The target is DNA recombination-mediator protein A.

Target sequence: MKRIGVTGHRSIPDEALGHVRDGLRAVLREHEGPLEALSSLAEGADQLFAAIALECGADLTVVIPSGDYEDRFEDPGALAGYRRLKGRASQEIRLAFARSTDEAYYAAGTYIADSCDRLVAVWDGLPARGHGGTAEIVAYARALGKPVTVVWREGAARD

Starting minibinder sequence: GALERRAARLRRRVARMVPEEVRRIRREQERAAERAGLGSPRAKRARARQRQIIVLDAPFQERLRALRRELRRVEALIQ

This is the structural model for those sequences.
Amino acid sequence: MKRIGVTGHRSIPDEALGHVRDGLRAVLREHEGPLEALSSLAEGADQLFAAIALECGADLTVVIPSGDYEDRFEDPGALAGYRRLKGRASQEIRLAFARSTDEAYYAAGTYIADSCDRLVAVWDGLPARGHGGTAEIVAYARALGKPVTVVWREGAARD
Amino acid sequence: GALERRAARLRRRVARMVPEEVRRIRREQERAAERAGLGSPRAKRARARQRQIIVLDAPFQERLRALRRELRRVEALIQ
């Protein structure tokens, strides 16, 4: 079983979306055997990765950082996507944080990095704007010696 | 030096804690299923079709957090 985890931005500009989809699909199709995809199903990269992984026949593992995680989805479309993708998962990893904090998000991101054979980062390459962001998880994974594949359209700005 | 070696050992320990705990919980779930009479190959296939739920409990999270704090402390001393 090959394990591929995701980290990435919650917002992907429309002009980058096709490139990001193509890159995610390429990484997921690189392995011809059984796949496990790990995602927290956050809006943006996490949900896009999970949807494509399921199209590629992967088993989906959802990493849920906190008990109130669903309450953090302000966009109804993102919440609907979360619920739809979670319903297709074969496994849930539930962290014992009561609330969605930067610590809970970091714990979920590092769980994914610890568990995967490869991390895919939907990431503009820029430093974190706050705590527990994509840059921090990428740095953690690289310090562990995990391969990190960055997928982003050159020149596209994150929102 | 000695601090760098300690940091490397702590990083390895942190990286192993979560996979080891998930394996432990899965083994406990399998043993509980066997005690409940659900250990047959047919029962195992039926359980595999259901979504598997692994809860990393608060005591484990506290042990992991403590080890991460120690790692951060050692890394700061290397600076």

Every structure and effect described here rests on computational prediction, not measurement.

The first candidate changes Q to E at position 61, in the binder's third helix. Its predicted hold on the target is neither tighter nor looser. The glutamine lies against target F97, whereas the glutamate touches target L95 and A96. Binder R68 gains a salt bridge to target D114 while binder L56 loses a backbone hydrogen bond to target A96, changes that may cancel. The starting design remains the parent, on which the next edit is made.

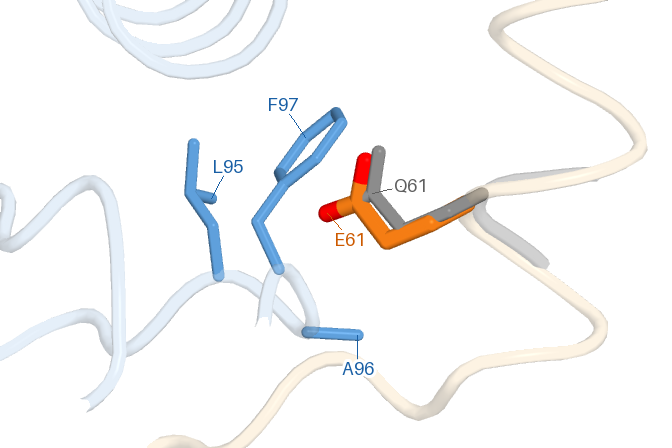
Q to E at position 61 beside target L95, A96 and F97, with the old side chain gray, the new one orange and target residues blue. Dashes in these pictures mark polar contacts in a single prediction; the description keeps to bonds found in a majority of the models.

With L to W at position 56, the binder is predicted to be weaker than the parent. The leucine sits on the binder's strand, touching target I93 and L95 and pairing its backbone with target R94 and A96. The candidate cannot be placed reliably on the target, so its contacts are unknown. Tryptophan may be too bulky for this spot.

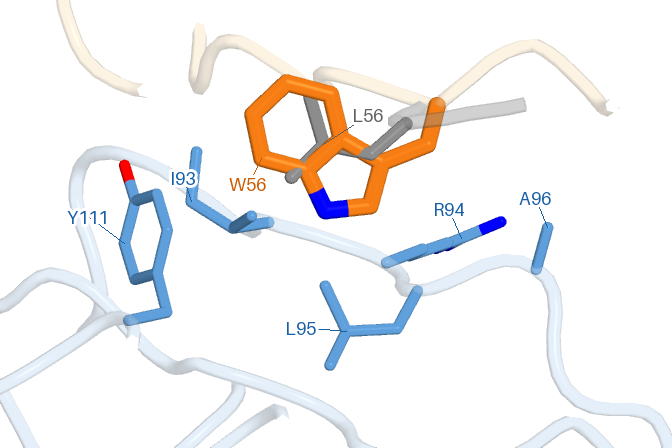
L to W at position 56, with target I93, R94, L95, A96 and Y111.

Built from the same parent, I to Q at position 53 gives the weaker binder in prediction. This strand isoleucine rests against target R94, and no dependable arrangement emerges for its replacement. A branched hydrocarbon favors strand geometry and can cover the nonpolar stem of an arginine, both of which glutamine probably does less well.

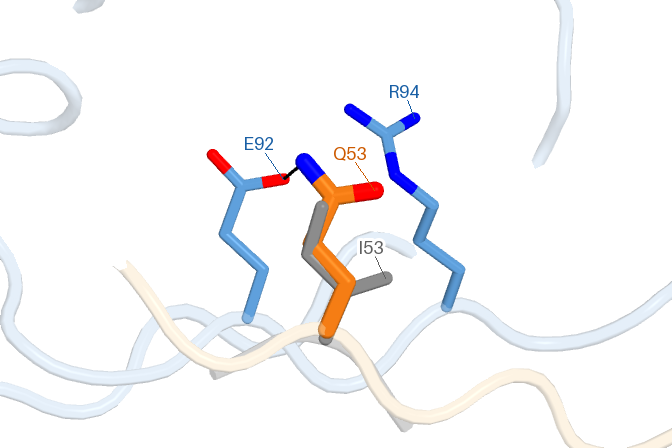
I to Q at position 53, with target E92 and R94.

The expected effect on affinity of R to K at position 51 is beneficial. In the loop before the strand, lysine keeps the arginine's salt bridge to target E92, hydrogen bond to the target K86 backbone and contact with target S90, but leaves target A89 and Q91. Elsewhere, binder R11 reaches target A143 and L144, and binder R68 settles against target T110. The smaller cation may let the whole binder seat better. This candidate becomes the parent.

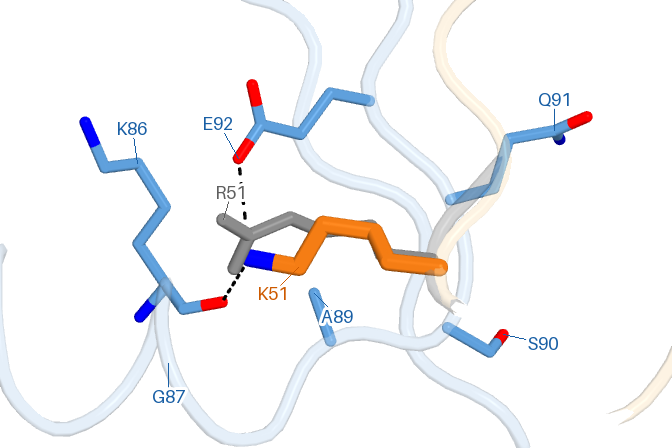
R to K at position 51, with target K86, A89, S90, Q91 and E92.

Changing Q to R at position 61 loosens the modelled hold. Arginine keeps the contact with target F97 and adds packing and a hydrogen bond at target A96. Binder I53 also touches target E92, but binder R11 loses target A143 and L144. A long, charged side chain may shift the binder at a cost that the added bond does not repay.

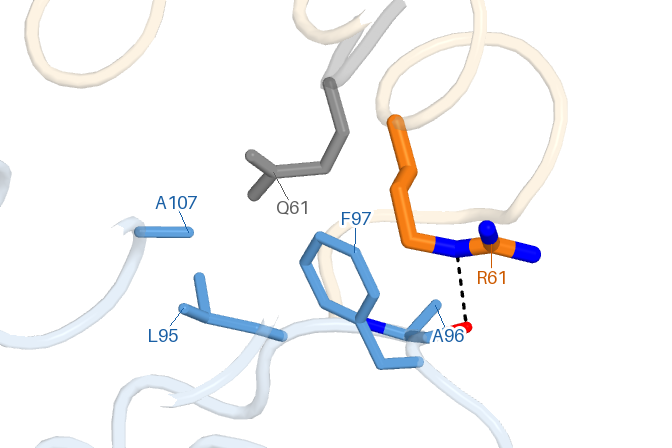
Q to R at position 61, with target L95, A96, F97 and A107.

The candidate with A to S at position 58 is much like the parent in predicted binding. The alanine, in the third helix, only grazes target A96, while serine forms a hydrogen bond to that residue's backbone. The bond may merely replace one made with water. The edit is not kept.

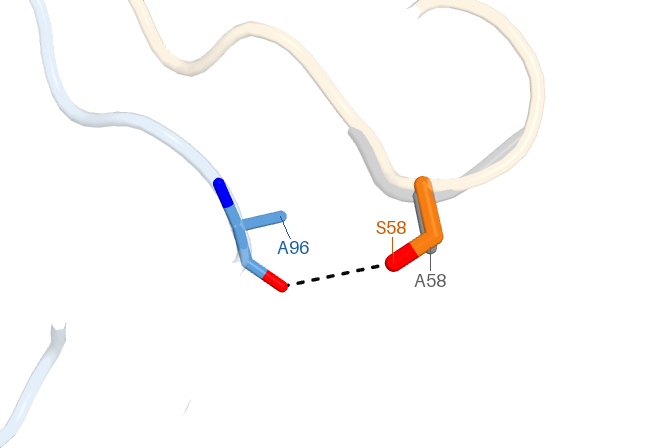
A to S at position 58, with target A96.

Two edits are made together on the parent, I to D at position 53 and Q to V at position 61, and the result is computed to be far weaker. The original residues touch target R94 and F97 respectively, but the new complex is too uncertain to read. Neither edit is isolated, although aspartate is a poor strand former, and the earlier glutamine result also suggests that position 53 prefers a nonpolar residue.

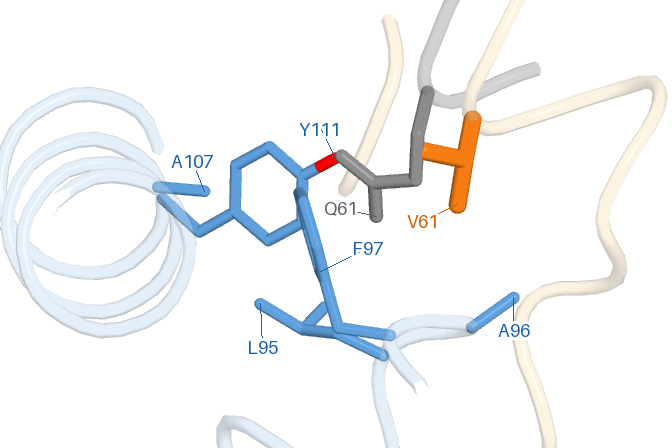
Q to V at position 61, with target L95, A96, F97, A107 and Y111.

For I to N at position 54, the predicted effect on affinity is detrimental. Asparagine preserves the strand's backbone bonds to target E92 and R94, still touches target I93, and adds a hydrogen bond to target Q91. However, an amide is probably a poorer partner for that nonpolar isoleucine. Binder R11 also loses target A143 and L144, and binder R68 no longer packs against target T110.

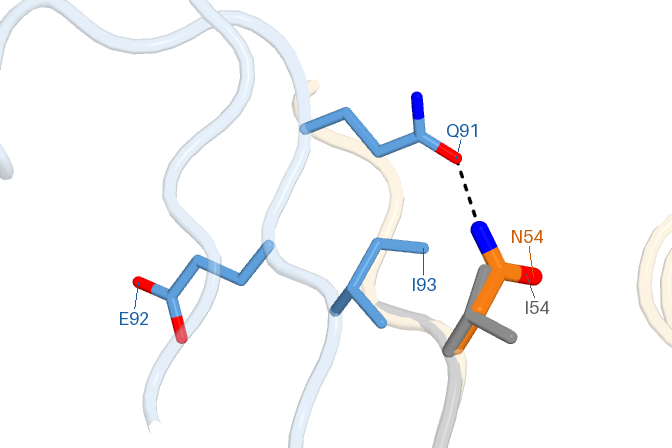
I to N at position 54, with target Q91, E92 and I93.

Changing R to V at position 72 leaves the expected hold about where it was. In this parent the arginine, on the third helix, just brushes target Y106, and valine finds no lasting contact, so little seems to be at stake locally. Binder R11 loses target A143 and L144 here too, which cautions against blaming earlier setbacks on that loss alone. The parent keeps its arginine.

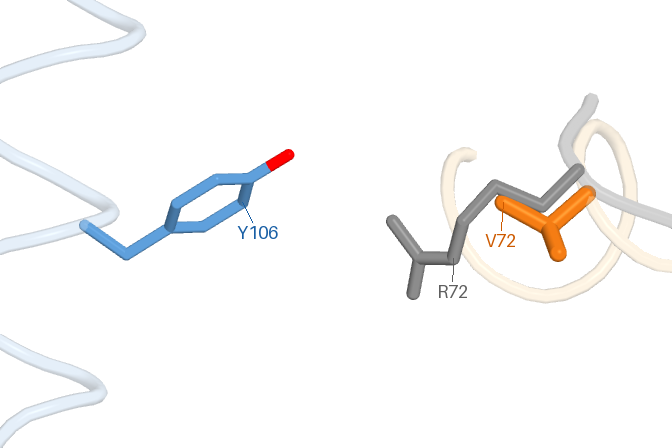
R to V at position 72, with target Y106.

A candidate combining K to T at position 51 with I to N at position 54 is predicted to bind more weakly than the parent. Threonine gives up the salt bridge to target E92 and bonds to the backbone of target A89 instead of K86. Asparagine again adds a bond to target Q91. Since the asparagine is unfavorable by itself, the threonine's share is unclear, but it provides no rescue.

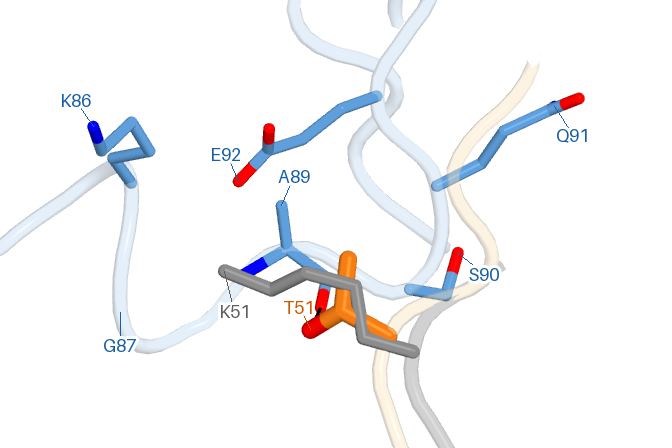
K to T at position 51, with target K86, A89, S90, Q91 and E92.

Made from the parent, the candidate with R to F at position 68 is modelled as neither stronger nor weaker. This third-helix arginine forms hydrogen bonds to target T110 and Y140 and a salt bridge to target D114. Phenylalanine instead lies against target Y106 and A107, while binder R72 gains a salt bridge to target E136. The new contacts apparently make up for the polar network, but the edit is not carried forward.

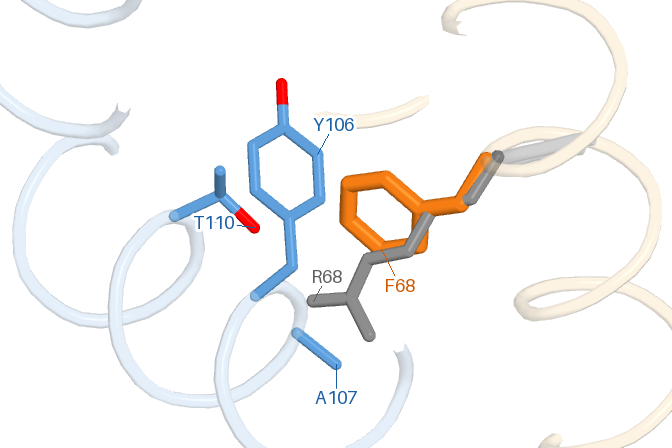
R to F at position 68, with the old binder overlaid on the new pose beside target Y106, A107 and T110.

No effect on affinity is expected from K to R at position 44. Neither side chain makes a persistent contact with the target from this site in the second helix, and the charge is conserved. Binder R11 loses its hydrogen bond to target A143 without evident cost. The parent stands.

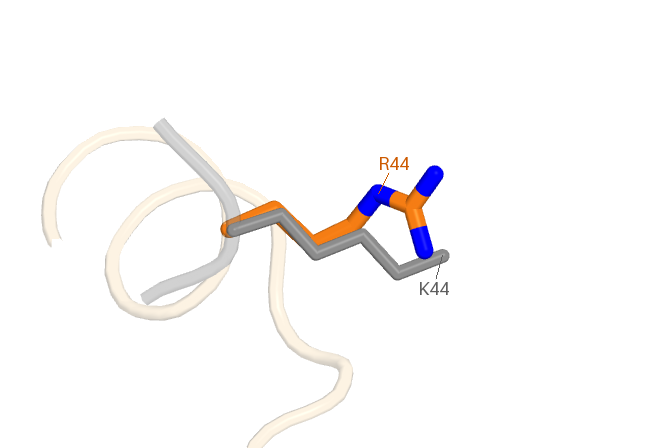
K to R at position 44, with no target residue near enough to draw.

Changing Q to L at position 61 together with R to M at position 68 makes the predicted hold far tighter. Leucine spans target L95, A96 and F97, where glutamine touched only the last. Methionine trades the arginine's polar bonds for packing against target Y106 and A107. Binder R11 and V14 also come to rest on target Y140, although binder L56 loses target I93. Burial of more nonpolar surface is a likely explanation, but neither edit can be credited separately. Both pass into the new parent.

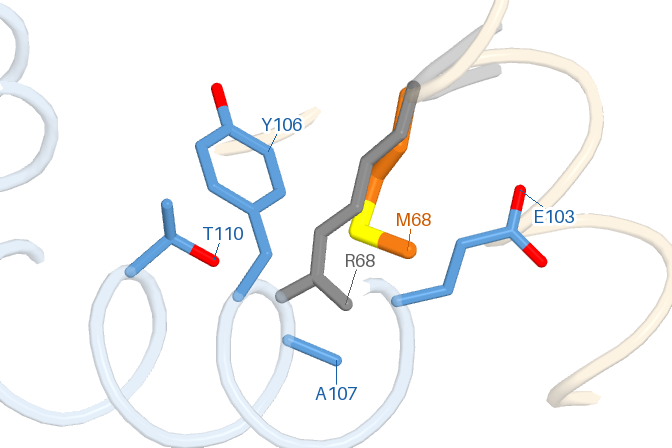
R to M at position 68, with the old binder overlaid on the new pose beside target E103, Y106, A107 and T110.

With A to V at position 15, the binder is predicted to be far weaker than this parent. The alanine, in the first helix, fits against target D114 and L144, whereas valine only skims the latter. Binder R11 and V14 both lose target Y140. The helix probably lies too close to the target here to accept a branched side chain.

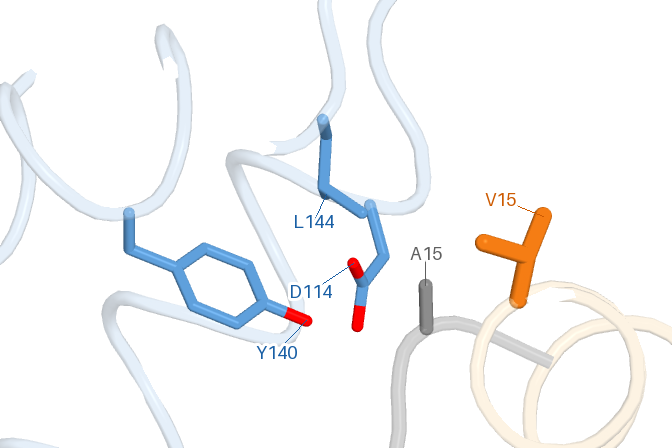
A to V at position 15, with target D114, Y140 and L144.

Built from the same parent, V to Y at position 18 yields what is computed to be the stronger binder. One turn along the first helix, valine touches only target Y111. Tyrosine keeps that contact, extends to target T110 and D114, and forms hydrogen bonds to target T110 and the backbone of target A107. Binder L56 also gains target I93 and Y111. A ring tipped with a hydroxyl seems to suit this partly polar surface, and the candidate becomes the parent.

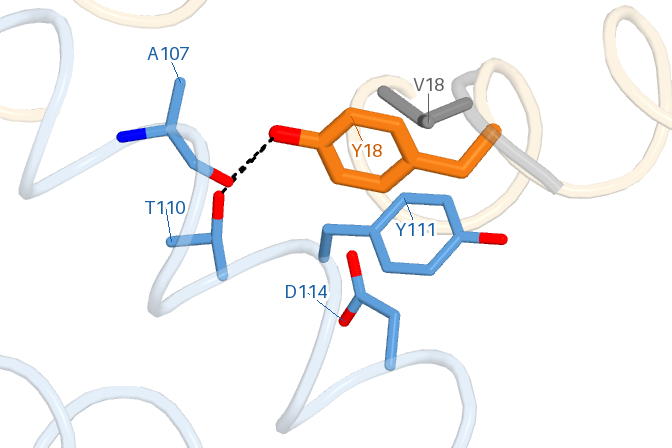
V to Y at position 18, with target A107, T110, Y111 and D114.

The modelled effect on affinity of R to N at position 72 is detrimental. In this parent the arginine forms salt bridges to target D102 and E136 and lies against target Y106. The short, neutral asparagine holds on to none of them. Valine was probably tolerated earlier because the arginine was then scarcely engaged, so a position's value can depend on the rest of the design.

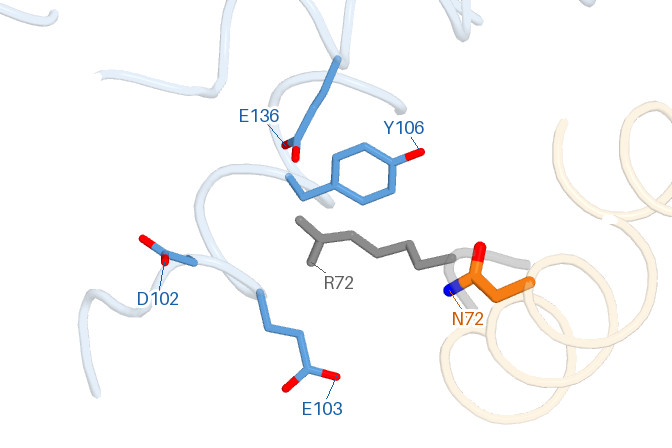
R to N at position 72, with target D102, E103, Y106 and E136.

The best design of the series carries R to K at position 51, Q to L at position 61, R to M at position 68 and V to Y at position 18. It is predicted to bind far better than the start, with a confidently modelled interface.

Final sequence: GALERRAARLRRRVARMYPEEVRRIRREQERAAERAGLGSPRAKRARARQKQIIVLDAPFLERLRALMRELRRVEALIQ

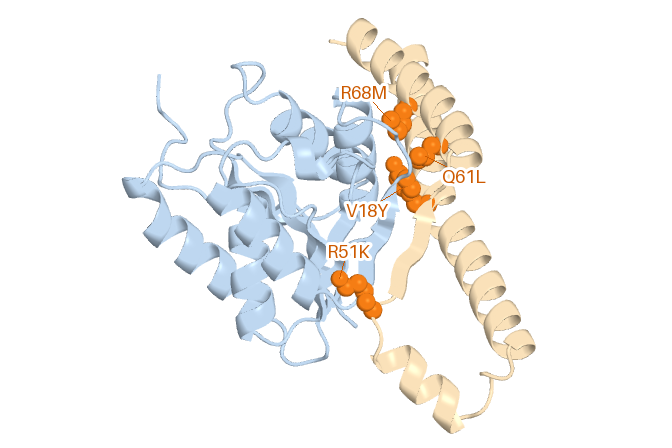
The final complex, with the target pale blue, the binder pale orange and the side chains that differ from the start as orange spheres.

The predictions favor a binder whose strand, positions 52 to 56, pairs backbone to backbone with target S90, E92, R94 and A96. Aliphatic side chains suit it, with isoleucine at 53 and 54 and leucine at 56. Just before the strand, lysine at 51 is preferred to arginine as the partner for target E92.

On the third helix, they favor leucine at 61 and methionine at 68 as a pair, covering target L95 to F97 and target Y106 and A107. Alongside, binder R72 meets the acidic target D102 and E136, while binder R65 and R69, neither of them varied, pair with target E103. On the first helix, they favor a small alanine at 15 and a tyrosine at 18 that both packs and forms hydrogen bonds around target T110 and Y111.

They disfavor polar replacements at 53 and 54, tryptophan at 56, valine at 15, arginine at 61, and a short neutral residue at 72 once that position's salt bridges have formed. An added hydrogen bond is not enough to recommend an edit, since those introduced at 54, 58 and 61 bring no predicted gain.